Reading a Binding Site on HPr, One Nanobody Design at a Time

The target is the phosphocarrier protein HPr from Ferrimonas, a small protein that relays phosphate in bacterial sugar uptake. The site considered here poses a mixed chemical problem: a greasy patch with an exposed aromatic ring lies among positively charged side chains and polar groups. A binder has to cover the first without wasting the second. The binder is a nanobody, a single antibody domain that reaches its target mainly through three loops, CDR1 to CDR3. Every structure and every binding outcome below is a computer prediction; nothing has been measured.

Target sequence: MYRQSVTIAAKQGIHTRPAALLVQQAKQFPCDIIVYCNGKQASAKSLYRLQTLSLAHGTEIEVSATGDQAEQAVTSLCRFIANMD

Starting nanobody sequence: EVQLQESGGGLVQAGGSLRLSCAASGRTVSDLTMGWFRQAPGKEREFVAEIDASDDDTYYADSVKGRFTISRDNAKNTVYLQMNSLKPEDTAVYYCAAIDLEYDYGDYWGQGTQVTVSS

Predicted structure:
């Protein structure tokens, strides 16, 4: 298991289009990837479940992964989240 | 433009089963990420189930996992929600939803269908 915290940079938060792009990035990795926000969790590969987390600008969240390429997945997704506009 | 029409709601006793249908028009359901949401009176709309456009992966809310199954029938351009082992807490208006990842990232919603589970 690999995990890392990141702050959401996107000014409008992560909904519809930013969430779809994040899902697309996550699906490139074979591992299980989970996003944690304020005591709730969802697969980073589930578009609708991600949107239920209320991923607002400035919120600190945790990304974790288990399985093949887990470290690379966490690193890549956290970078992606930190640089979303 | 995507239009969604739910059907199959109704009154059912606890422990019973019901299948909801969501007929889509304007786009092929295989090109849409689709889902079901529900809203009970006085509560926020909550996620129930999702079926993804590209790989048919499915995801479920913890409260329905193991009891509900989402599926897609491309020939009928329809998505289904099979609801088993229904509980009074499942009482809500159920909404079909879609996101068009191929065209405009548009969010589309049906009108809703009432499901009432009596004890």
């Amino acid at each position: 298991m690999y995990r890392q915290s990141v702050t959401i940079a996107a000014k409008q938060g992560i909904h519809t289009r930013p969430a779809a792009l994040l899902v697309q990035q996550a699906k490139q990795f074979p591992c299980d990837i989970i996003v944690y926000c304020n005591g709730k969790q969802a697969s980073a590969k589930s578009l609708y479940r991600l949107q239920t987390l209320s991923l607002a600008h400035g919120t600190e969240i945790e990304v974790s992964a288990t399985g093949d390429q887990a470290e690379q997945a966490v690193t890549s997704l956290c970078r992606f989240i930190a640089n979303m506009d | 433009e995507v239009q969604l029409q739910e059907s199959g709601g109704g009154l059912v006793q606890a422990g019973g089963s019901l299948r909801l249908s969501c007929a889509a028009s304007g786009r092929t359901v295989s090109d849409l990420t689709m889902g079901w949401f529900r809203q009970a009176p006085g509560k926020e709309r909550e996620f129930v189930a999702e079926i993804d456009a590209s790989d048919d992966d499915t995801y479920y809310a913890d409260s329905v996992k193991g009891r509900f199954t989402i599926s897609r029938d491309n020939a009928k351009n329809t998505v289904y929600l099979q609801m088993n082992s229904l509980k009074p807490e499942d009482t809500a208006v159920y909404y079909c939803a879609a996101i068009d990842l191929e065209y405009d990232y548009g969010d589309y919603w049906g009108q809703g269908t009432q499901v009432t589970v009596s004890s």

Residues are numbered sequentially along each chain. On the target, Leu47 and Tyr48 form the center of the site, Arg17 and Ala20 lie to one side, and Lys27, Lys45 and Arg49 supply positive charge. In the starting model, the binder's Glu50 hydrogen-bonds to Ser46 and to the backbone of Leu47 and Tyr48. Its Asp52, Asp55 and Asp57 all form salt bridges with Lys27, while Ile99 and Tyr105 in CDR3 cover greasy surface. Each design below edits the best design so far.

1. Entry: Asp55→Tyr and Tyr59→Asp in CDR2 with Ala98→Ile in CDR3, binder against the target: predicted to be a large regression from the best design so far, which stays unchanged. Before the edits, Asp55 pairs with the target's Lys27, Tyr59 lies against Lys45 and Ser46, and Ala98 offers a backbone hydrogen bond to Tyr48. Afterwards the model finds no reliable placement for the binder. With three edits together, the blame cannot be divided.

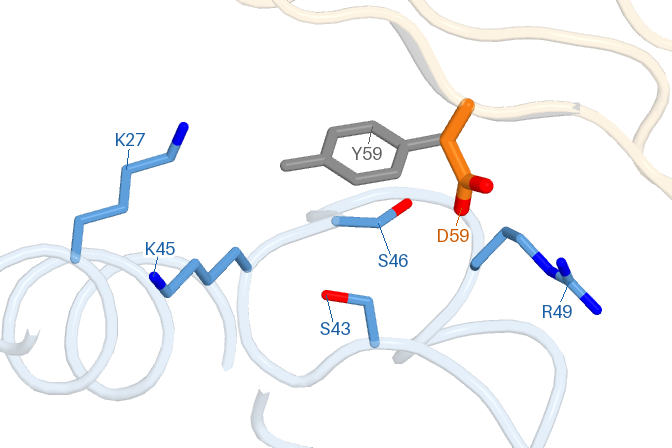
Tyr59→Asp laid onto the earlier design's pose, old side chain gray and new one orange, with target residues Lys27, Ser43, Lys45, Ser46 and Arg49 in blue. Here and below, any dashes link polar atoms that lie close in one sampled model; some don't hold up in repeat predictions, and the text doesn't count them.

2. Seemingly, the Ile99→Met variant's predicted affinity for the target, compared with that of the best design so far, is higher, and the edit is carried forward. Residue 99 sits in CDR3. Ile99 rests on the target's Leu47 and Tyr48; Met99 keeps Leu47, exchanges Tyr48 for Thr16, and retains the backbone hydrogen bond to Tyr48. Perhaps the longer, unbranched side chain suits this greasy surface better.

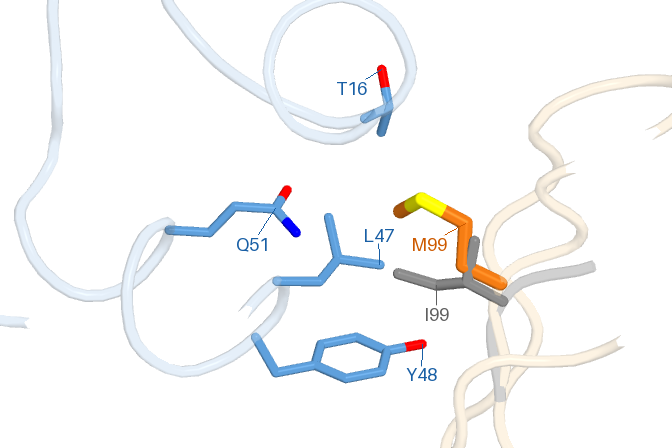
Ile99→Met beside target residues Thr16, Leu47, Tyr48 and Gln51.

3. Following Tyr105→Gln in CDR3, the complex with the target is predicted to be less stable, so the edit is dropped. Tyr105 lies over the target's Arg17 and Ala20, whereas Gln105 holds no lasting contact. The binder's Ala97 also loses its contact with Tyr48. A likely reason is that a polar, flexible chain replaces a broad ring.

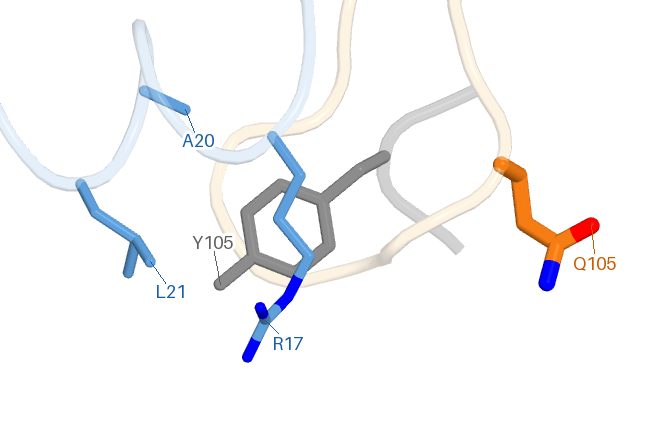
Tyr105→Gln beside target residues Arg17, Ala20 and Leu21.

4. Evaluated: Tyr105→Phe, at the same CDR3 position. This binder is predicted to bind about as strongly as the best design so far, which is kept. Phe105 still covers the target's Arg17 and Ala20 and adds Leu21. Elsewhere, the binder's Phe47 gains Thr52 while Glu50 loses its hydrogen bond to Ser46. The ring seems to matter more here than the hydroxyl group.

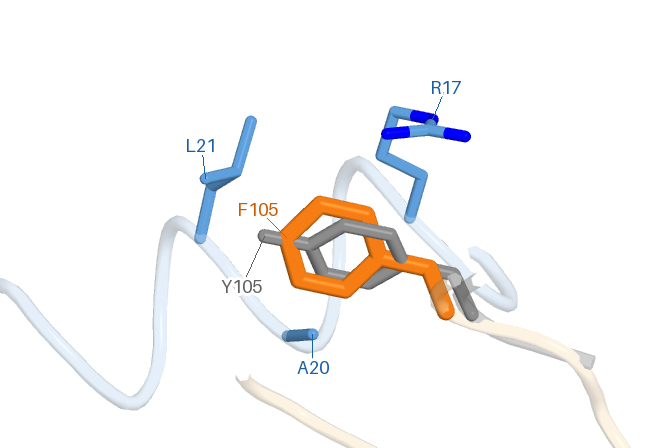
Tyr105→Phe beside target residues Arg17, Ala20 and Leu21.

5. As a result of Asp107→Tyr in CDR3, predicted affinity decreases, and the edit is not kept. Asp107 only grazes the target's Thr16 and Tyr48. Tyr107 lies on Tyr48 and hydrogen-bonds to Gln51, and Thr33 gains a backbone hydrogen bond to Tyr48. Yet Ala97 and Ala98 both lose their contacts with Tyr48. Perhaps the bulky ring gains its own contacts at its neighbors' expense.

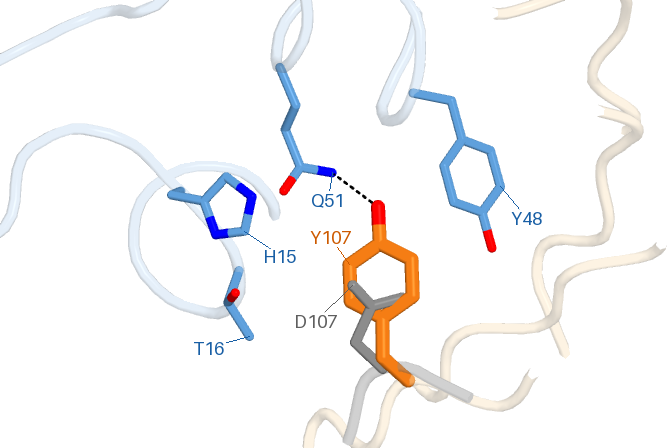
Asp107→Tyr beside target residues His15, Thr16, Tyr48 and Gln51.

6. Entry: Glu50→Ile in CDR2, binder against the target: predicted to be a large regression from the best design so far, which stands. Glu50 hydrogen-bonds to the target's Ser46 and to the backbone of Leu47, Tyr48 and Arg49. With Ile50, the predicted complex loses any dependable arrangement. The probable reason is that a purely greasy side chain cannot make those hydrogen bonds.

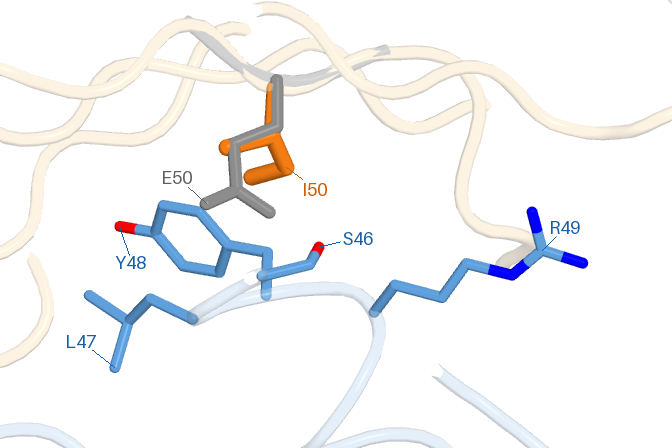
Glu50→Ile laid onto the earlier design's pose, with target residues Ser46, Leu47, Tyr48 and Arg49.

7. Seemingly, the affinity of the variant with Met99→Val, Leu101→Ser and Tyr103→Phe, all in CDR3, is predicted to be lower than that of the best design so far, which remains in place. Val99 touches the target's Thr16, Leu47 and Tyr48 and keeps its backbone hydrogen bond. Ser101 gives up Leu101's contact with Leu47, position 103 is idle before and after, and Asp107 gains a hydrogen bond to Thr16. The loss at 101 may contribute, since serine is small and polar, but the trio does not isolate it.

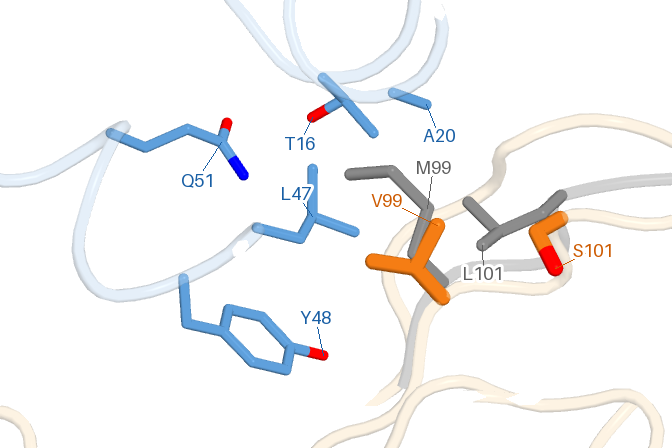
Met99→Val and Leu101→Ser beside target residues Thr16, Ala20, Leu47, Tyr48 and Gln51.

8. Following Gly35→Tyr in CDR1 with Leu101→Phe and Tyr105→Arg in CDR3, the complex with the target is predicted to be far less stable, and none of the three is kept. Beforehand, Gly35 just reaches the target's Tyr48, Leu101 meets Leu47, and Tyr105 covers Arg17 and Ala20. Afterwards no trustworthy interface remains to inspect. Arg105 would bring positive charge toward Arg17, a possible source of repulsion, though the other edits may be equally responsible.

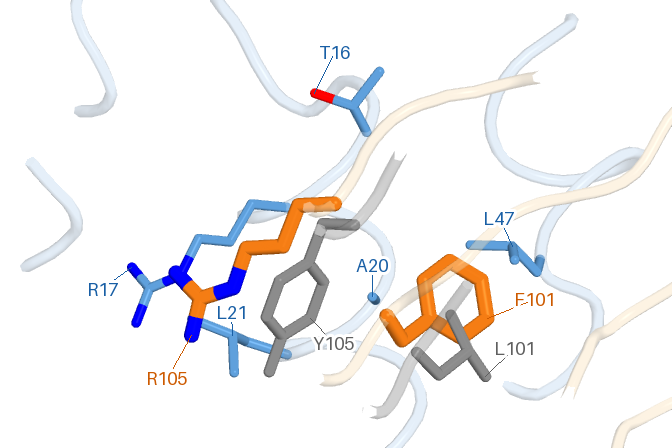
Leu101→Phe and Tyr105→Arg laid onto the earlier design's pose, with target residues Thr16, Arg17, Ala20, Leu21 and Leu47.

9. Evaluated: Tyr105→Trp in CDR3. This binder is predicted to bind more weakly than the best design so far, which is retained. Trp105 covers the same target residues as Tyr105, Arg17 and Ala20, so the contacts do not explain the drop. The larger ring system may simply fit less well.

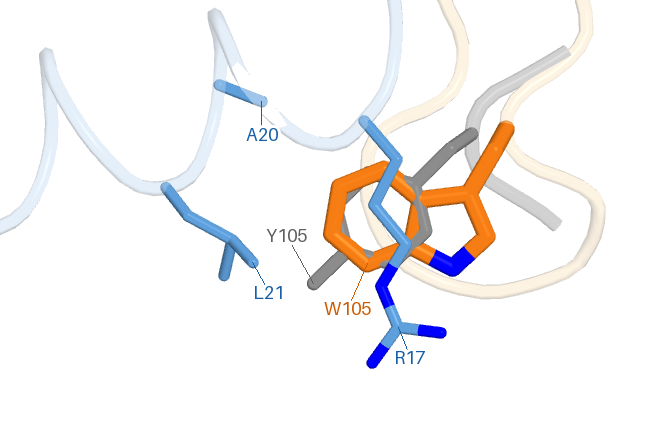
Tyr105→Trp beside target residues Arg17, Ala20 and Leu21.

10. As a result of Asp55→Asn in CDR2 with Tyr105→Leu and Asp107→Arg in CDR3, predicted affinity roughly holds, and the best design so far is kept. Asn55 loses the salt bridge with the target's Lys27, and Asp57 loses its own as well. Leu105 still covers Arg17 and Ala20, while Arg107 rests on Thr16. Met99 gains Ala20, Phe47 gains Thr52, and Tyr59 shifts from Lys45 to Arg49; Glu50 loses its hydrogen bond to Ser46. Gains and losses may offset one another, but the individual effects are hidden.

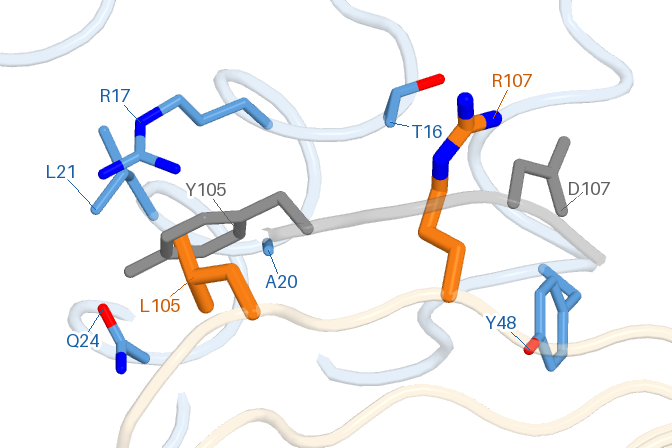
Tyr105→Leu and Asp107→Arg beside target residues Thr16, Arg17, Ala20, Leu21, Gln24 and Tyr48.

11. Entry: Asp52→His in CDR2, binder against the target: predicted to be a large improvement on the best design so far, and carried forward. Asp52 forms a salt bridge with the target's Lys27; His52 makes a hydrogen bond to it instead. Glu50 loses its hydrogen bond to Ser46, so the contacts alone do not account for the gain. One possibility is that removing one of three clustered acids eases repulsion within the binder, while Asp55 and Asp57 still pair with Lys27.

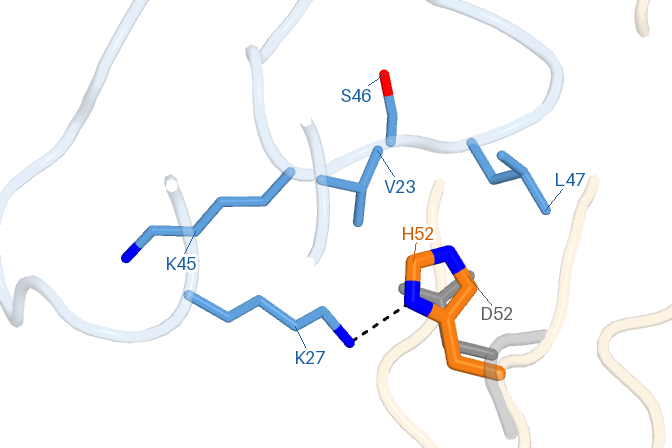
Asp52→His beside target residues Val23, Lys27, Lys45, Ser46 and Leu47.

12. Seemingly, the affinity of the variant with Asp55→Glu in CDR2 and Ala98→Val and Tyr105→Arg in CDR3 is predicted to be far lower than that of the best design so far, which is unchanged. The edits affect a salt bridge with the target's Lys27, a backbone hydrogen bond to Tyr48, and the cover over Arg17 and Ala20. The model offers no firm pose afterwards. Glu55 preserves the negative charge, but the three effects cannot be separated.

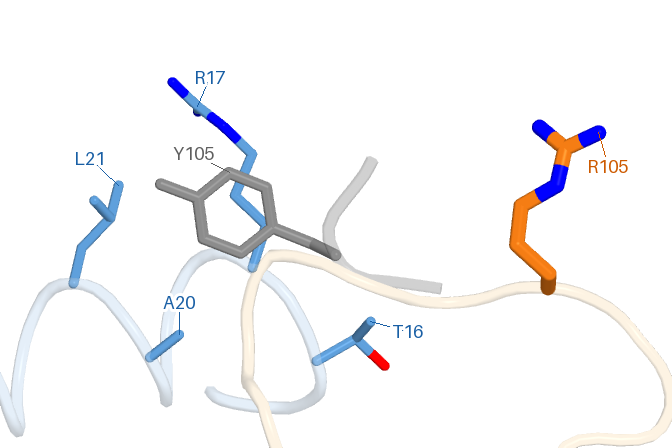
Tyr105→Arg laid onto the earlier design's pose, with target residues Thr16, Arg17, Ala20 and Leu21.

13. Following Ala97→Ile in CDR3, the complex with the target is predicted to be about equally stable, and the edit is not adopted. Both side chains rest on the target's Tyr48, and the binder's Phe37 gains contact with Thr52. The extra greasy bulk appears to be tolerated without a clear benefit.

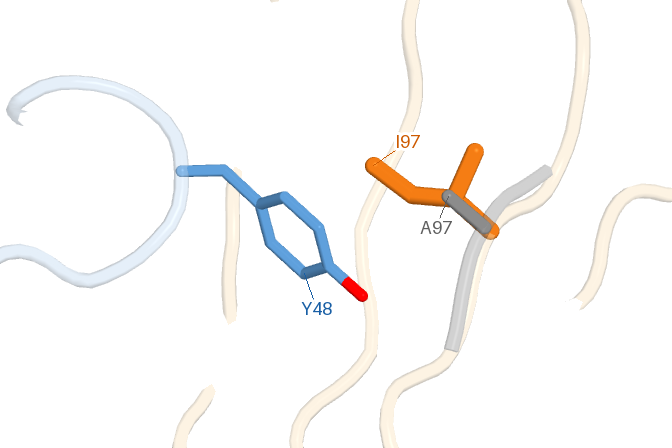
Ala97→Ile beside target residue Tyr48.

14. Evaluated: Met34→Ser in CDR1, Asp56→Gly in CDR2 and Leu101→Val in CDR3. This binder is predicted to bind more strongly than the best design so far, and all three edits are carried forward. Position 34 only brushes the target's Tyr48 before and after, and position 56 touches nothing. Leu101 grazes Ala20 and Leu47, while Val101 settles on Ala20. Glu50 regains its hydrogen bond to Ser46 and Met99 gains Tyr48, though Tyr59 loses Ser43. The better contacts may help, but no single edit can claim the gain.

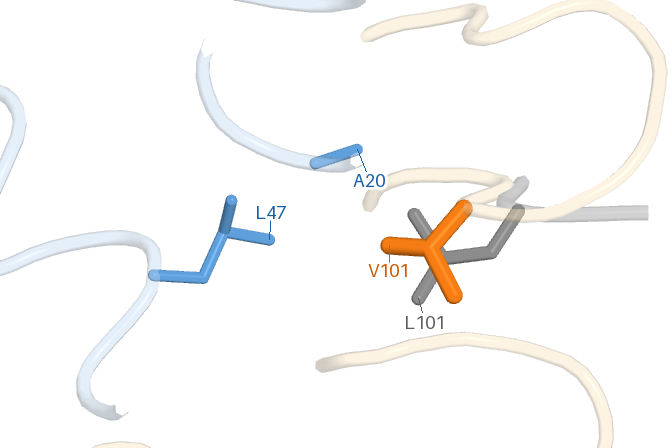
Leu101→Val beside target residues Ala20 and Leu47.

15. As a result of Glu50→Phe and Asp55→Tyr in CDR2 with Tyr105→Val in CDR3, predicted affinity decreases greatly, and the best design so far stays. Glu50's hydrogen bonds, Asp55's salt bridge with the target's Lys27 and Tyr105's cover over Arg17 and Ala20 are all put at risk, and the binder has no credible predicted placement. Phe50 cannot replace the acid's hydrogen bonds, a plausible contributor among three.

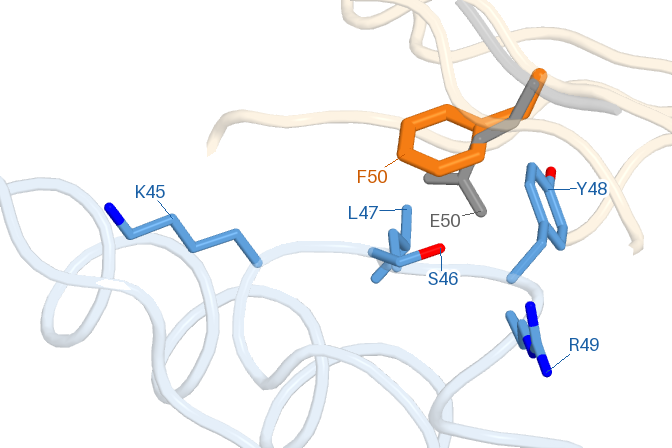
Glu50→Phe laid onto the earlier design's pose, with target residues Lys45, Ser46, Leu47, Tyr48 and Arg49.

16. Entry: Glu50→Gly in CDR2 with Tyr105→Val and Asp107→Phe in CDR3, binder against the target: predicted to be a large regression from the best design so far, which is kept. Gly50 has no side chain to reach the target's Ser46 or the neighboring backbone, and Phe107 cannot keep Asp107's side-chain hydrogen bonding. The predicted interface becomes unreliable, probably in part through the loss at 50, though the edits are not separated.

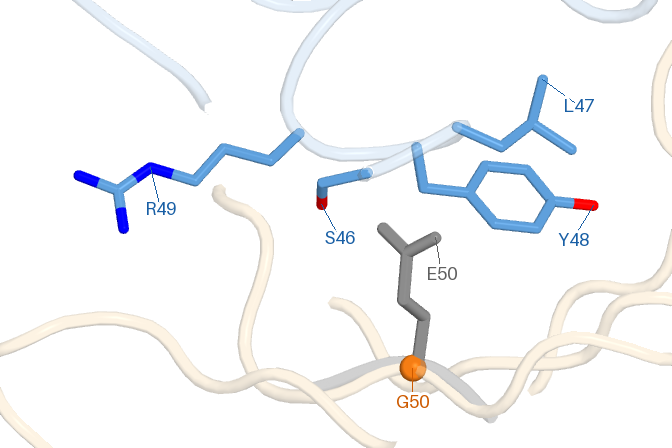
Glu50→Gly laid onto the earlier design's pose, with target residues Ser46, Leu47, Tyr48 and Arg49.

17. Seemingly, the Gly35→Asn variant's predicted affinity for the target, compared with that of the best design so far, is far lower, and the edit is dropped. Gly35, in CDR1, only skims the target's Tyr48, yet with Asn35 no dependable pose survives. So slight a contact does not explain so large a loss; perhaps there is little room for any side chain here.

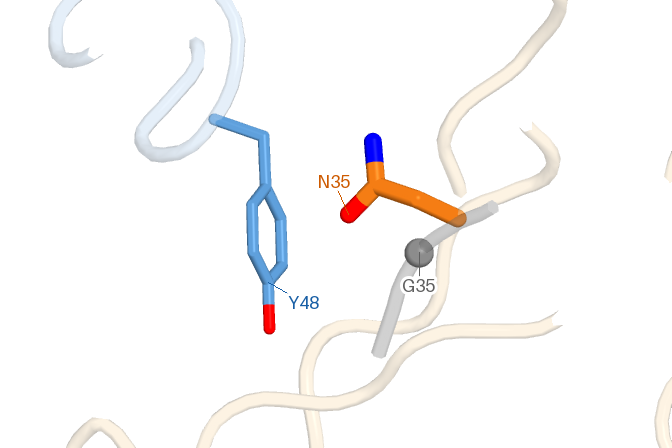
Gly35→Asn beside target residue Tyr48.

The best design overall is the one from paragraph 14. It differs from the start by Met34→Ser, Asp52→His, Asp56→Gly, Ile99→Met and Leu101→Val, and its predicted affinity is far higher than the starting design's.

Final nanobody sequence: EVQLQESGGGLVQAGGSLRLSCAASGRTVSDLTSGWFRQAPGKEREFVAEIHASDGDTYYADSVKGRFTISRDNAKNTVYLQMNSLKPEDTAVYYCAAMDVEYDYGDYWGQGTQVTVSS

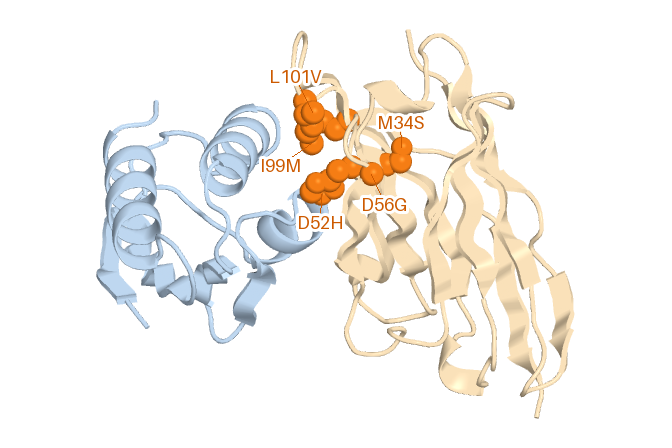
The whole final complex, with the target pale blue, the binder pale orange, and the side chains that differ from the start shown as orange spheres.

What does this target want from a binder? The predictions most clearly favor an acid at position 50, where glutamate hydrogen-bonds to Ser46 and the backbone of Leu47, Tyr48 and Arg49. Isoleucine alone is badly predicted there, and the groups containing phenylalanine or glycine agree. Position 35 favors glycine: asparagine alone fails, as does a group containing tyrosine.

Near Lys27, histidine at 52 is favored over aspartate, with acids at 55 and 57 supplying salt bridges. Position 55 is less settled, since asparagine is tolerated within one group. Over Arg17 and Ala20, position 105 favors a tyrosine or phenylalanine ring; glutamine and tryptophan alone are weaker, and leucine holds up only in a group. Arginine and valine appear there only in failing groups, so they are doubtful rather than excluded.

In the greasy center, methionine at 99 is favored over isoleucine. Valine at 101 belongs to an improved group, but its own share is unknown. Position 97 accepts alanine or isoleucine. At 98, the larger isoleucine and valine occur only in failing groups, so caution is sensible. At 107, tyrosine alone is unfavorable despite its added contacts, a reminder that a new contact helps only if the rest of the interface survives it.